Target, subunit 1 of an archaeal molybdopterin converting factor: MRVQVKLFASYREVVGVRQLAWTLRDGETLGALVDAVVDAYPRLRGHRDTMFLAVNRAYAQPDVVLRDGDEVALLPPVSGGFE

Starting antibody Fv: VH: EVQLVQSGAEVKKPGASVKVSCKASGYTISQFSTYWVRQAPGQGLEWIGEIFAFVGYKNFNEKFKSRATLTVDTSTSTAYLELSSLRSEDTAVYYCARFGIDLYWGQGTLVTVSS VL: DIQMTQSPSSLSASVGDRVTITCKASQNVLRSVAWFQQKPGKAPKGLIRSATYLQSGVPSRFSGSGSGTDFTLTISSLQPEDFATYYCQQQYSDEYTFGQGTKVEIK

This is the structural model for those sequences.
């Protein structure tokens, strides 16, 4: 299955792009996706435990099973919102 | 069932502010992004901004950034758009929507700005 | 920010026709394009998300295609309830830009 990974704020600078296309096996979880992204972009490792995660603009837990075409958002913890 | 019910039509003078409410039921409002769009008479859709209250995320069309305020009151399950320094070109129907795998829309709120 | 250009601006069609609407982004937006239908006096309705995914309750005669900069909405056999205005929107950047709309009218 194929998902879009949207990166917010400082994560964009760490990865160098706003969004990634990512391919996973069917039935993989959000947590597995985050692990794979962090492994590919090691500068994100220090942020892994503090990331907020969303699937299709809804707050989500790592055990959520992803579907083909999902949008996954990785958001740093902030007060007052992002730009 | 998910529902979004918006406040009633408003008539404002130039320079005033308007605050449109969007009451959500059937879901936890802070756990979804709330989306705001407007449509001037006879015109297309124009995105205003979004608020994802749980994560503290707000995002705006640059055109509105200095005049628009987005808030969520989780105790009343209500999102708000406040638009200040109104001009006649702000006359439009304003819509809220809950983003997600399925998209749900409010019924729209007509705001008329006239002298 | 990212411009979305729809073609055509309007079209006339008959029930049963195949209708194709295109949307071109000014830069690569991957698959982050949604399509909406709007009837006069009504809120917009989501049709397609992520370029190709049908929203719940949307008839299978609607389909989306494309990635990068070029996107297409197709109605395989136009029905009376499909006469409406259609909008694409990119959801890639921080400013979610709509196309100008395509009005589909009865011939």
């Amino acid at each position: 299955m194929r998902v879009q990974v949207k990166l917010f704020a400082s994560y964009r600078e760490v990865v160098g792009v706003r969004q990634l296309a990512w391919t996973l096996r069917d039935g993989e979880t959000l947590g597995a996706l985050v692990d794979a992204v962090v492994d590919a972009y090691p500068r994100l490792r220090g942020h892994r435990d503090t990331m907020f995660l969303a699937v299709n603009r809804a707050y989500a837990q790592p055990d959520v099973v992803l579907r083909d075409g999902d949008e996954v958002a990785l958001l740093p913890p902030v007060s007052g919102g992002f730009e | 069932e998910v529902q979004l019910v918006q406040s009633g039509a408003e008539v404002k003078k130039p320079g005033a502010s308007v605050k449109v409410s969007c009451k959500a039921s059937g879901y936890t409002i802070s756990q979804f992004s709330t989306y705001w769009v407007r449509q001037a008479p006879g015109q297309g859709l124009e995105w205003i901004g979004e608020i994802f209250a749980f994560v503290g995320y707000k995002n705006f069309n640059e055109k509105f950034k200095s005049r628009a305020t987005l808030t969520v009151d989780t105790s009343t399950s209500t999102a708000y758009l406040e638009l200040s320094s109104l001009r006649s070109e702000d006359t439009a129907v304003y819509y809220c929507a809950r983003f997600g795998i399925d998209l749900y829309w409010g019924q729209g709120t007509l705001v008329t700005v006239s002298s | 920010d990212i411009q979305m250009t729809q073609s055509p601006s309007s079209l006339s069609a008959s029930v049963g026709d195949r209708v194709t609407i295109t949307c071109k982004a000014s830069q690569n937006v991957l698959r982050s394009v949604a399509w909406f239908q709007q009837k006069p006096g009504k809120a917009p309705k989501g049709l397609i998300r992520s370029a190709t995914y049908l929203q719940s309750g949307v008839p299978s005669r609607f389909s989306g295609s494309g990635s990068g900069t070029d996107f297409t909405l197709t109605i395989s056999s136009l029905q009376p309830e499909d006469f409406a205005t259609y909008y694409c929107q990119q959801q890639y950047s921080d400013e979610y830009t709509f196309g100008q709309g395509t009005k589909v009218e009865i011939k």

The site spans the target's strands around Gln4, Lys6, Phe8, Gln19, Phe52 and Leu75, a helical Arg12, and loops carrying Arg18, Asn56 to Tyr59 and Arg67 to Asp70. Antibody residues are tagged HC or LC for heavy or light chain and numbered sequentially along each, while untagged residues belong to the target.

Every structure and outcome here is computed, with nothing measured in a lab. Each design is compared with the reference, the best design so far, which is initially the starting Fv.

The first design makes HC F99D in CDR-H3, where the phenylalanine lies against Arg57. The substitution is predicted to impair binding. The aspartate keeps that contact and adds a salt bridge, but Arg57 already pairs with HC Glu50. A second acid here may not repay the cost of shedding its water and losing the aromatic ring.

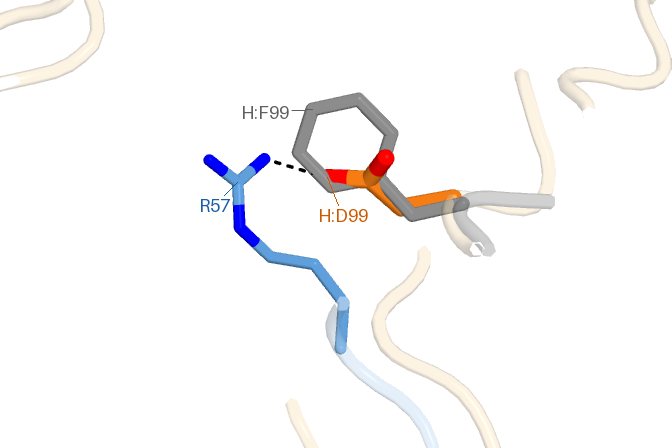
HC F99D beside Arg57, with the old side chain in gray, the new one in orange and the target in blue. Throughout, dashed lines are the polar contacts of just the one model drawn; the text counts only contacts that most of the models share.

Design 2 combines HC Y57S and LC Y96T. The CDR-H2 tyrosine rests on Phe8, Leu75 and Phe82, while the CDR-L3 tyrosine hydrogen-bonds to Lys6 and Arg57 and leans on the latter. Predicted binding is greatly diminished, and no reliable pose emerges. Small side chains probably leave gaps where the rings were, though either substitution could be responsible.

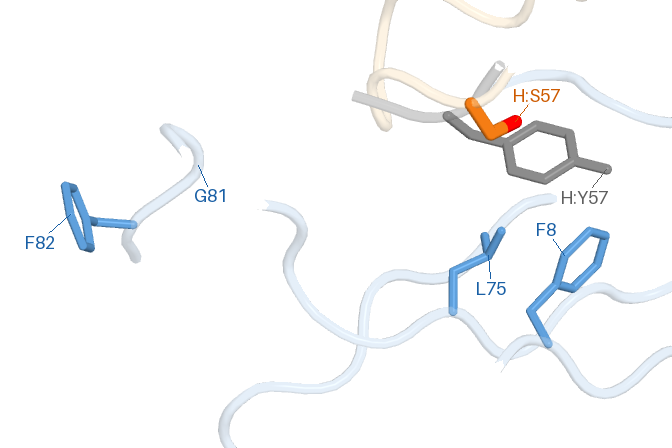
HC Y57S with the target's Phe8, Leu75 and Phe82.

Next comes LC D94W, replacing a CDR-L3 aspartate that forms salt bridges with Arg12 and Arg18. This alone is predicted to impair binding severely. The complex is too uncertain to read contacts from, but a bulky, neutral indole is likely a poor partner for arginines that previously had an acid.

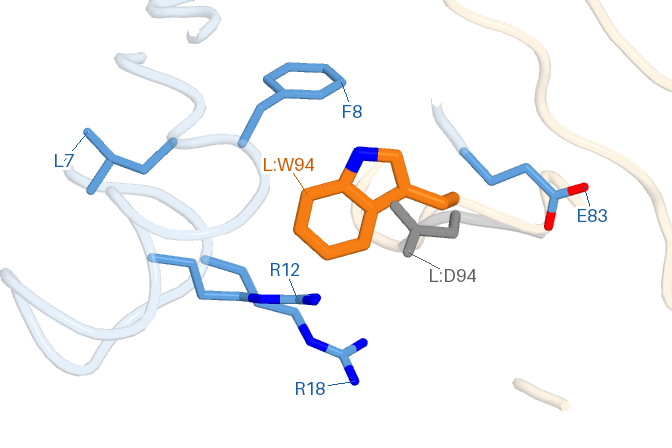
LC D94W among target residues including Arg12 and Arg18.

Design 4 pairs HC G100T with LC S93Y. The CDR-H3 glycine makes a backbone-to-backbone hydrogen bond with Asn56, and the CDR-L3 serine only grazes Lys6 and Arg18. Together they are predicted to diminish binding sharply, leaving no dependable pose. Both add bulk, so crowding at either position is plausible.

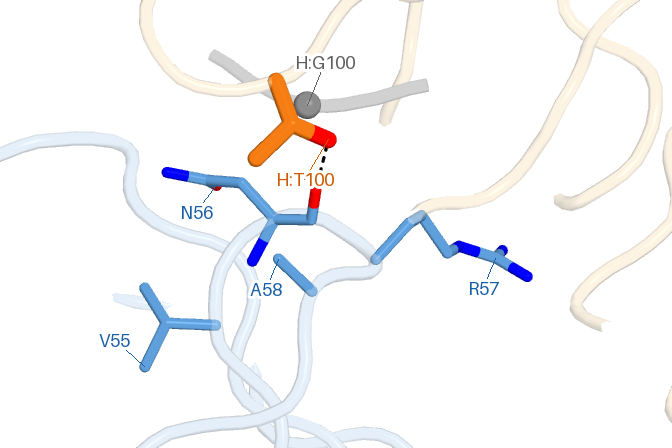
HC G100T next to the target's Val55 to Ala58.

In design 5, HC F52W enlarges a CDR-H2 ring that contacts Ala54, Arg57, Ala58 and Tyr59, and LC Y96R replaces the tyrosine bonded to Lys6 and Arg57. The pair is predicted to impair binding. The tryptophan trades Ala58 and Tyr59 for Ala73 and Leu75, and the arginine reaches Glu71 but sits close to the positive Lys6 and Arg57. Among other shifts, HC Phe99 leaves Arg57 and HC Gly100 loses its bond to Asn56. Repulsion, extra bulk or both may unsettle the interface.

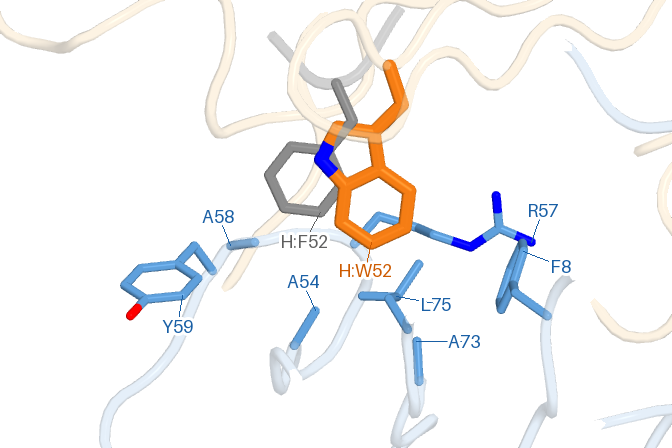
HC F52W with the target's Ala54, Arg57, Ala73, Leu75 and their neighbors.

Design 6 brings HC V55D, at a CDR-H2 valine touching the target's Phe52, and LC Y92F, at a CDR-L3 tyrosine lying against Arg18 and Gln19. A steep fall in binding is predicted, with no trustworthy pose. Placing a charge against a hydrophobic patch seems a likelier cause than removing a hydroxyl, but the two are not separated.

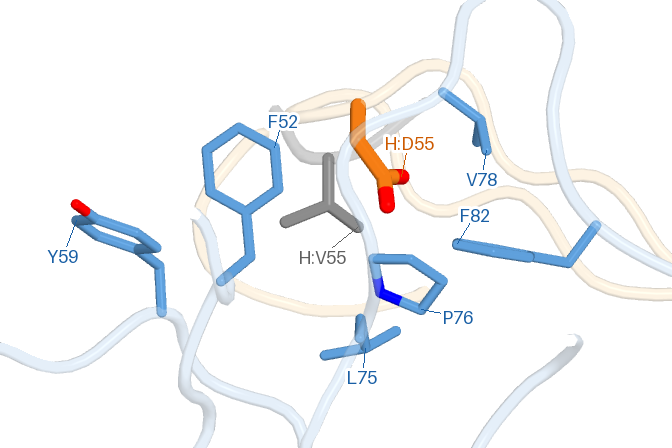
HC V55D overlaid on the reference pose, near the target's Phe52, Tyr59 and Leu75.

HC G100N and LC R49S make up design 7. The glycine is the one bonded to Asn56, and the framework arginine hydrogen-bonds to the backbone of Gly69. These substitutions are predicted to impair binding heavily, and the Fv again has no convincing placement. Both designs that replace HC Gly100 fare badly, which hints at a lack of room, although each carries another change.

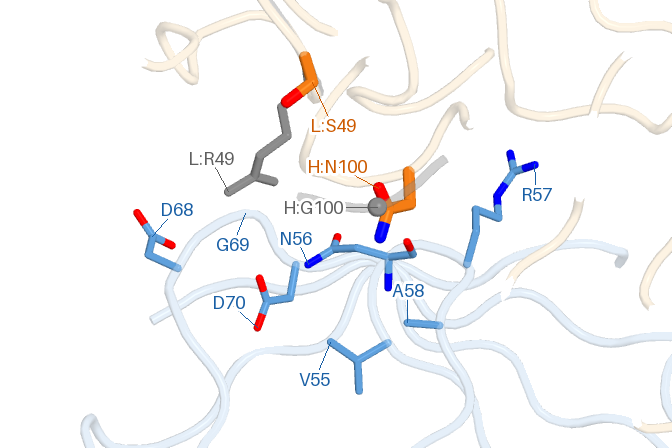
LC R49S and HC G100N overlaid on the reference pose, with the target's Val55 to Ala58 and Asp68 to Asp70.

Design 8 tries HC Q31Y, in CDR-H1, with LC Y92N. The glutamine shares a backbone hydrogen bond with Tyr59, and the tyrosine covers Arg18 and Gln19. Predicted binding is essentially unchanged. The new tyrosine keeps the backbone bond and adds packing on Tyr59, while the asparagine only brushes Lys6, Arg18 and Gln19. A gain may offset a loss, or neither may matter much.

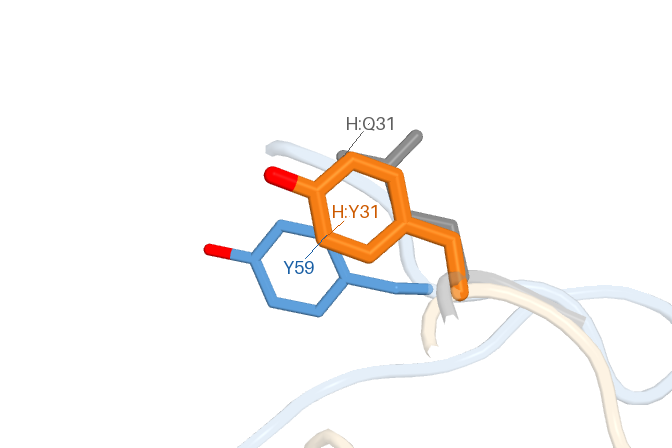
HC Q31Y alongside the target's Tyr59.

Design 9 makes LC Y96E alone, at the tyrosine that hydrogen-bonds to Lys6 and Arg57. It is predicted to improve binding and becomes the reference. The glutamate forms a salt bridge with Arg57, and its charge probably suits this basic spot, consistent with the poorer design that had arginine here. Since HC F99D also bridges Arg57, the placement of an acid seems to matter as much as its charge.

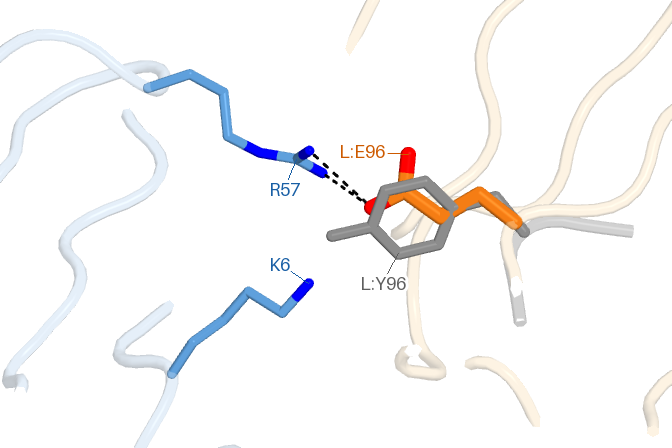
LC Y96E with the target's Lys6 and Arg57.

Design 10 joins HC K58L, at a CDR-H2 lysine with no lasting target contact, to HC I101A, at a CDR-H3 isoleucine resting on Arg67. The pair is predicted to leave binding about the same, so neither is kept. The leucine also stays clear of the target, the alanine skims Asn56 and Arg67, and LC Ser50 settles against Gly69. The isoleucine's packing apparently contributes little.

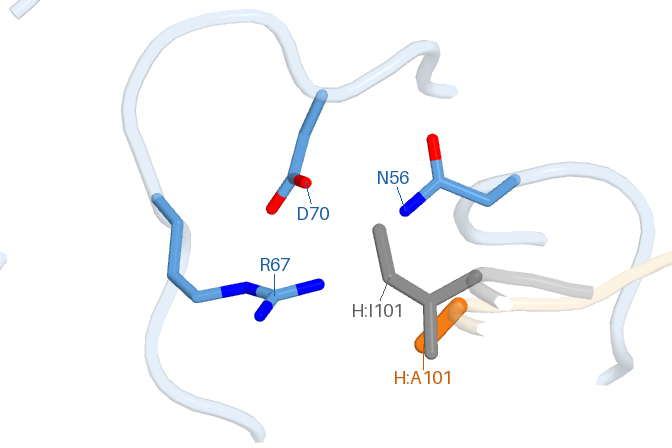
HC I101A near the target's Asn56, Arg67 and Asp70.

In design 11, HC F52L replaces the ring that meets Ala54 and Arg57 to Tyr59, and HC K58I changes the uninvolved lysine. Binding is predicted to hold roughly steady, and the reference stays. The leucine makes only faint contacts, and the isoleucine makes no stable ones. HC Phe54 leaves the target's Phe52 while HC Val55 picks up Tyr59, so the loop may adjust to compensate.

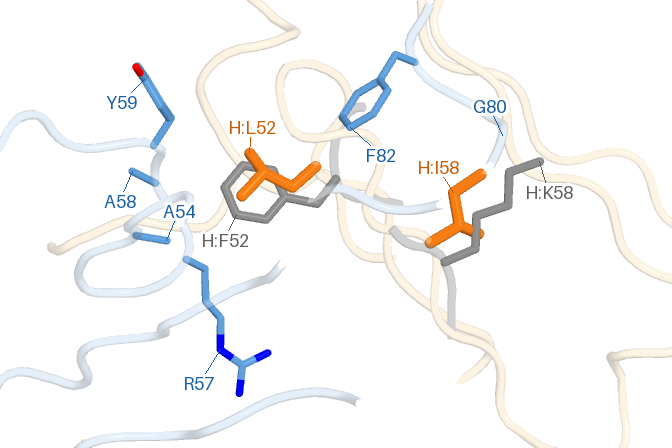
HC F52L and HC K58I, with target residues including Ala54, Arg57, Ala58 and Tyr59.

Design 12 trims CDR-H2 with HC F54A and HC V55A. Both original residues touch the target's Phe52, and the phenylalanine also meets Tyr59. The two are predicted to boost binding and are carried forward. Both alanines still reach the target's Phe52, and HC Phe52 now joins them. A slimmer loop tip may sit more snugly while remaining nonpolar, though neither alanine can be credited individually.

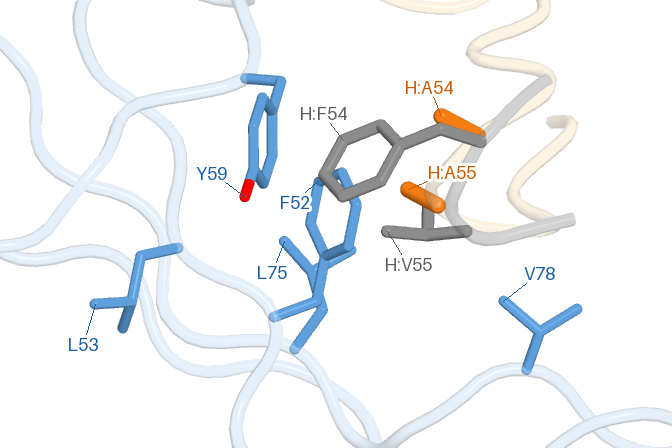
HC F54A and HC V55A around the target's Phe52, Tyr59 and Leu75.

Design 13 has LC L30Q and LC Y53V. The CDR-L1 leucine lies on Gln19, and the CDR-L2 tyrosine hydrogen-bonds to Asp68 and covers Asp68 and Gly69. This combination is predicted to improve binding, making it the reference. The glutamine hydrogen-bonds to Gln4, while the valine hardly reaches the target.

The surroundings shift too. LC Arg31 gains a salt bridge with Asp68, LC Tyr92 a backbone hydrogen bond with Lys6, and HC Ala55 a contact with Leu75. Lost are the LC Ser32 bond to Gln19, the LC Tyr92 contact with Arg18, and a bridge to Lys6 that LC Glu96 had in the previous reference. Removing the ring may open Asp68 to the arginine, but the glutamine could equally explain the gain.

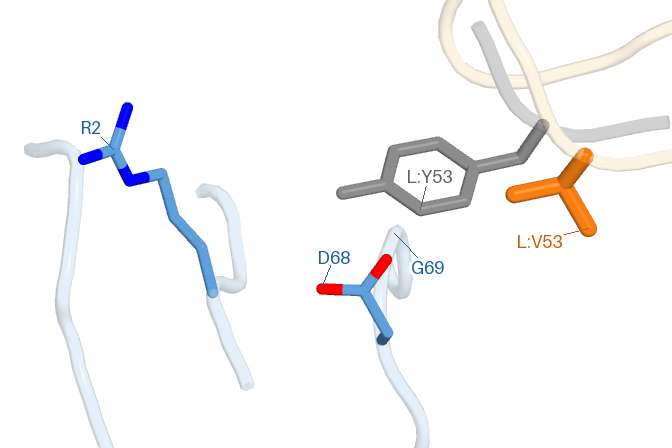
LC Y53V beside the target's Arg2, Asp68 and Gly69.

Design 14 introduces HC F32K and LC Y92K. The CDR-H1 phenylalanine touches Ala58, and the tyrosine rests on Gln19 and makes backbone hydrogen bonds with Lys6 and Gln19. The lysines are predicted to diminish binding. They keep the packing on Ala58 and Gln19, but those backbone bonds disappear. LC Gln30 also moves from Gln4 to Gln19, and HC Ile101 from Arg67 to Asn56. Extra positive charge may be unwelcome near Lys6 or Arg57.

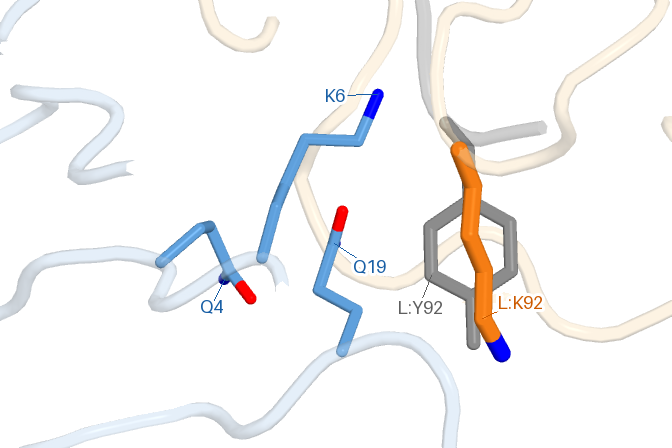
LC Y92K with the target's Gln4, Lys6 and Gln19.

Design 15 makes HC I101N, at the isoleucine lying against Arg67. The substitution is predicted to boost binding, and it is kept. The asparagine hydrogen-bonds to Asn56, and HC Ser33 gains packing on Arg57. Given the neutral result of the design with alanine here, the benefit likely comes from the new polar bond rather than from removing bulk.

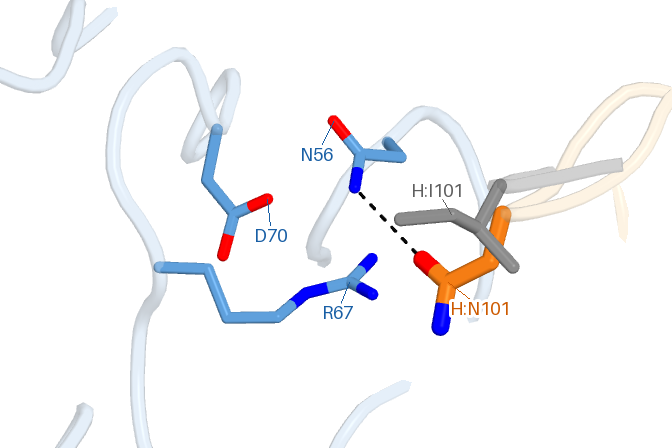
HC I101N with the target's Asn56, Arg67 and Asp70.

Design 16 tests LC D94E, lengthening the acid that pairs with Arg12 and Arg18. No appreciable change in binding is predicted, so the aspartate stays. Glutamate preserves both salt bridges, suggesting that these flexible arginines accommodate either length as long as the charge remains.

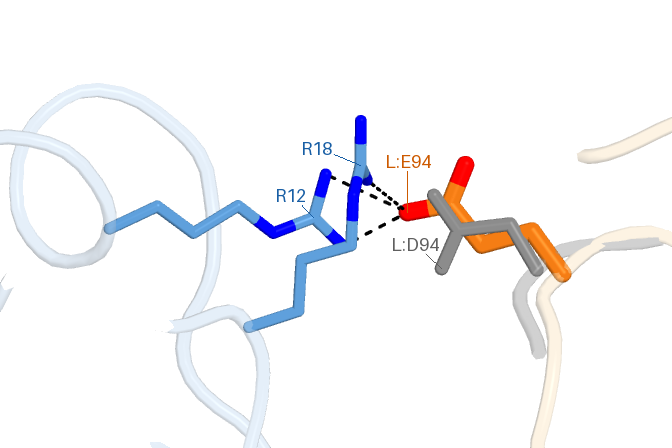
LC D94E with the target's Arg12 and Arg18.

The best overall is design 15, carrying HC F54A, V55A and I101N with LC L30Q, Y53V and Y96E. Its interface is modelled with confidence, and it is predicted to bind far better than the starting Fv.

Final sequence: VH: EVQLVQSGAEVKKPGASVKVSCKASGYTISQFSTYWVRQAPGQGLEWIGEIFAAAGYKNFNEKFKSRATLTVDTSTSTAYLELSSLRSEDTAVYYCARFGNDLYWGQGTLVTVSS VL: DIQMTQSPSSLSASVGDRVTITCKASQNVQRSVAWFQQKPGKAPKGLIRSATVLQSGVPSRFSGSGSGTDFTLTISSLQPEDFATYYCQQQYSDEETFGQGTKVEIK

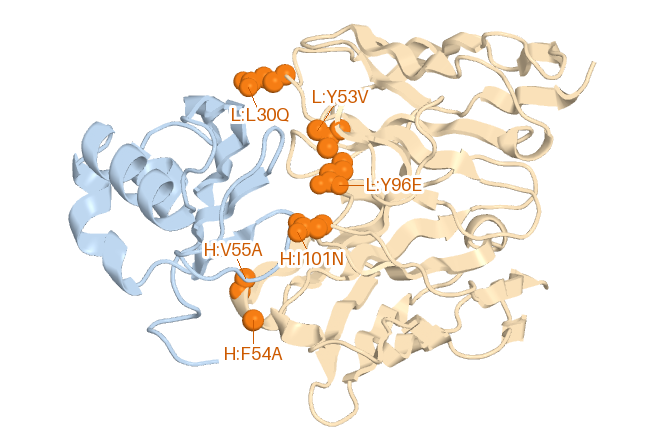
The final complex, with the target in pale blue, the Fv in pale orange and the substituted side chains as orange spheres.

For this target, the predictions favor well-placed acids facing its arginines: aspartate or glutamate at LC 94 for Arg12 and Arg18, and glutamate at LC 96 for Arg57, alongside HC Glu50. HC 99 does better as phenylalanine than as another acid. The Asn56 to Tyr59 loop is held by backbone hydrogen bonds from HC 31, 33 and 100, and favors an asparagine at HC 101 to bond with Asn56.

Evidence from paired substitutions is less certain. It favors small nonpolar residues at HC 54 and 55 against the target's Phe52, and keeping HC Tyr57 over Phe8 and Leu75. It also favors glutamine at LC 30 together with valine at LC 53, with LC Arg31 and LC Arg49 meeting the acidic Asp68 to Asp70 loop. The clearest thing to avoid is a bulky neutral residue at LC 94. More tentatively, the predictions argue against a side chain at HC 100, an acid at HC 55, and added positive charge near Lys6 and Arg57.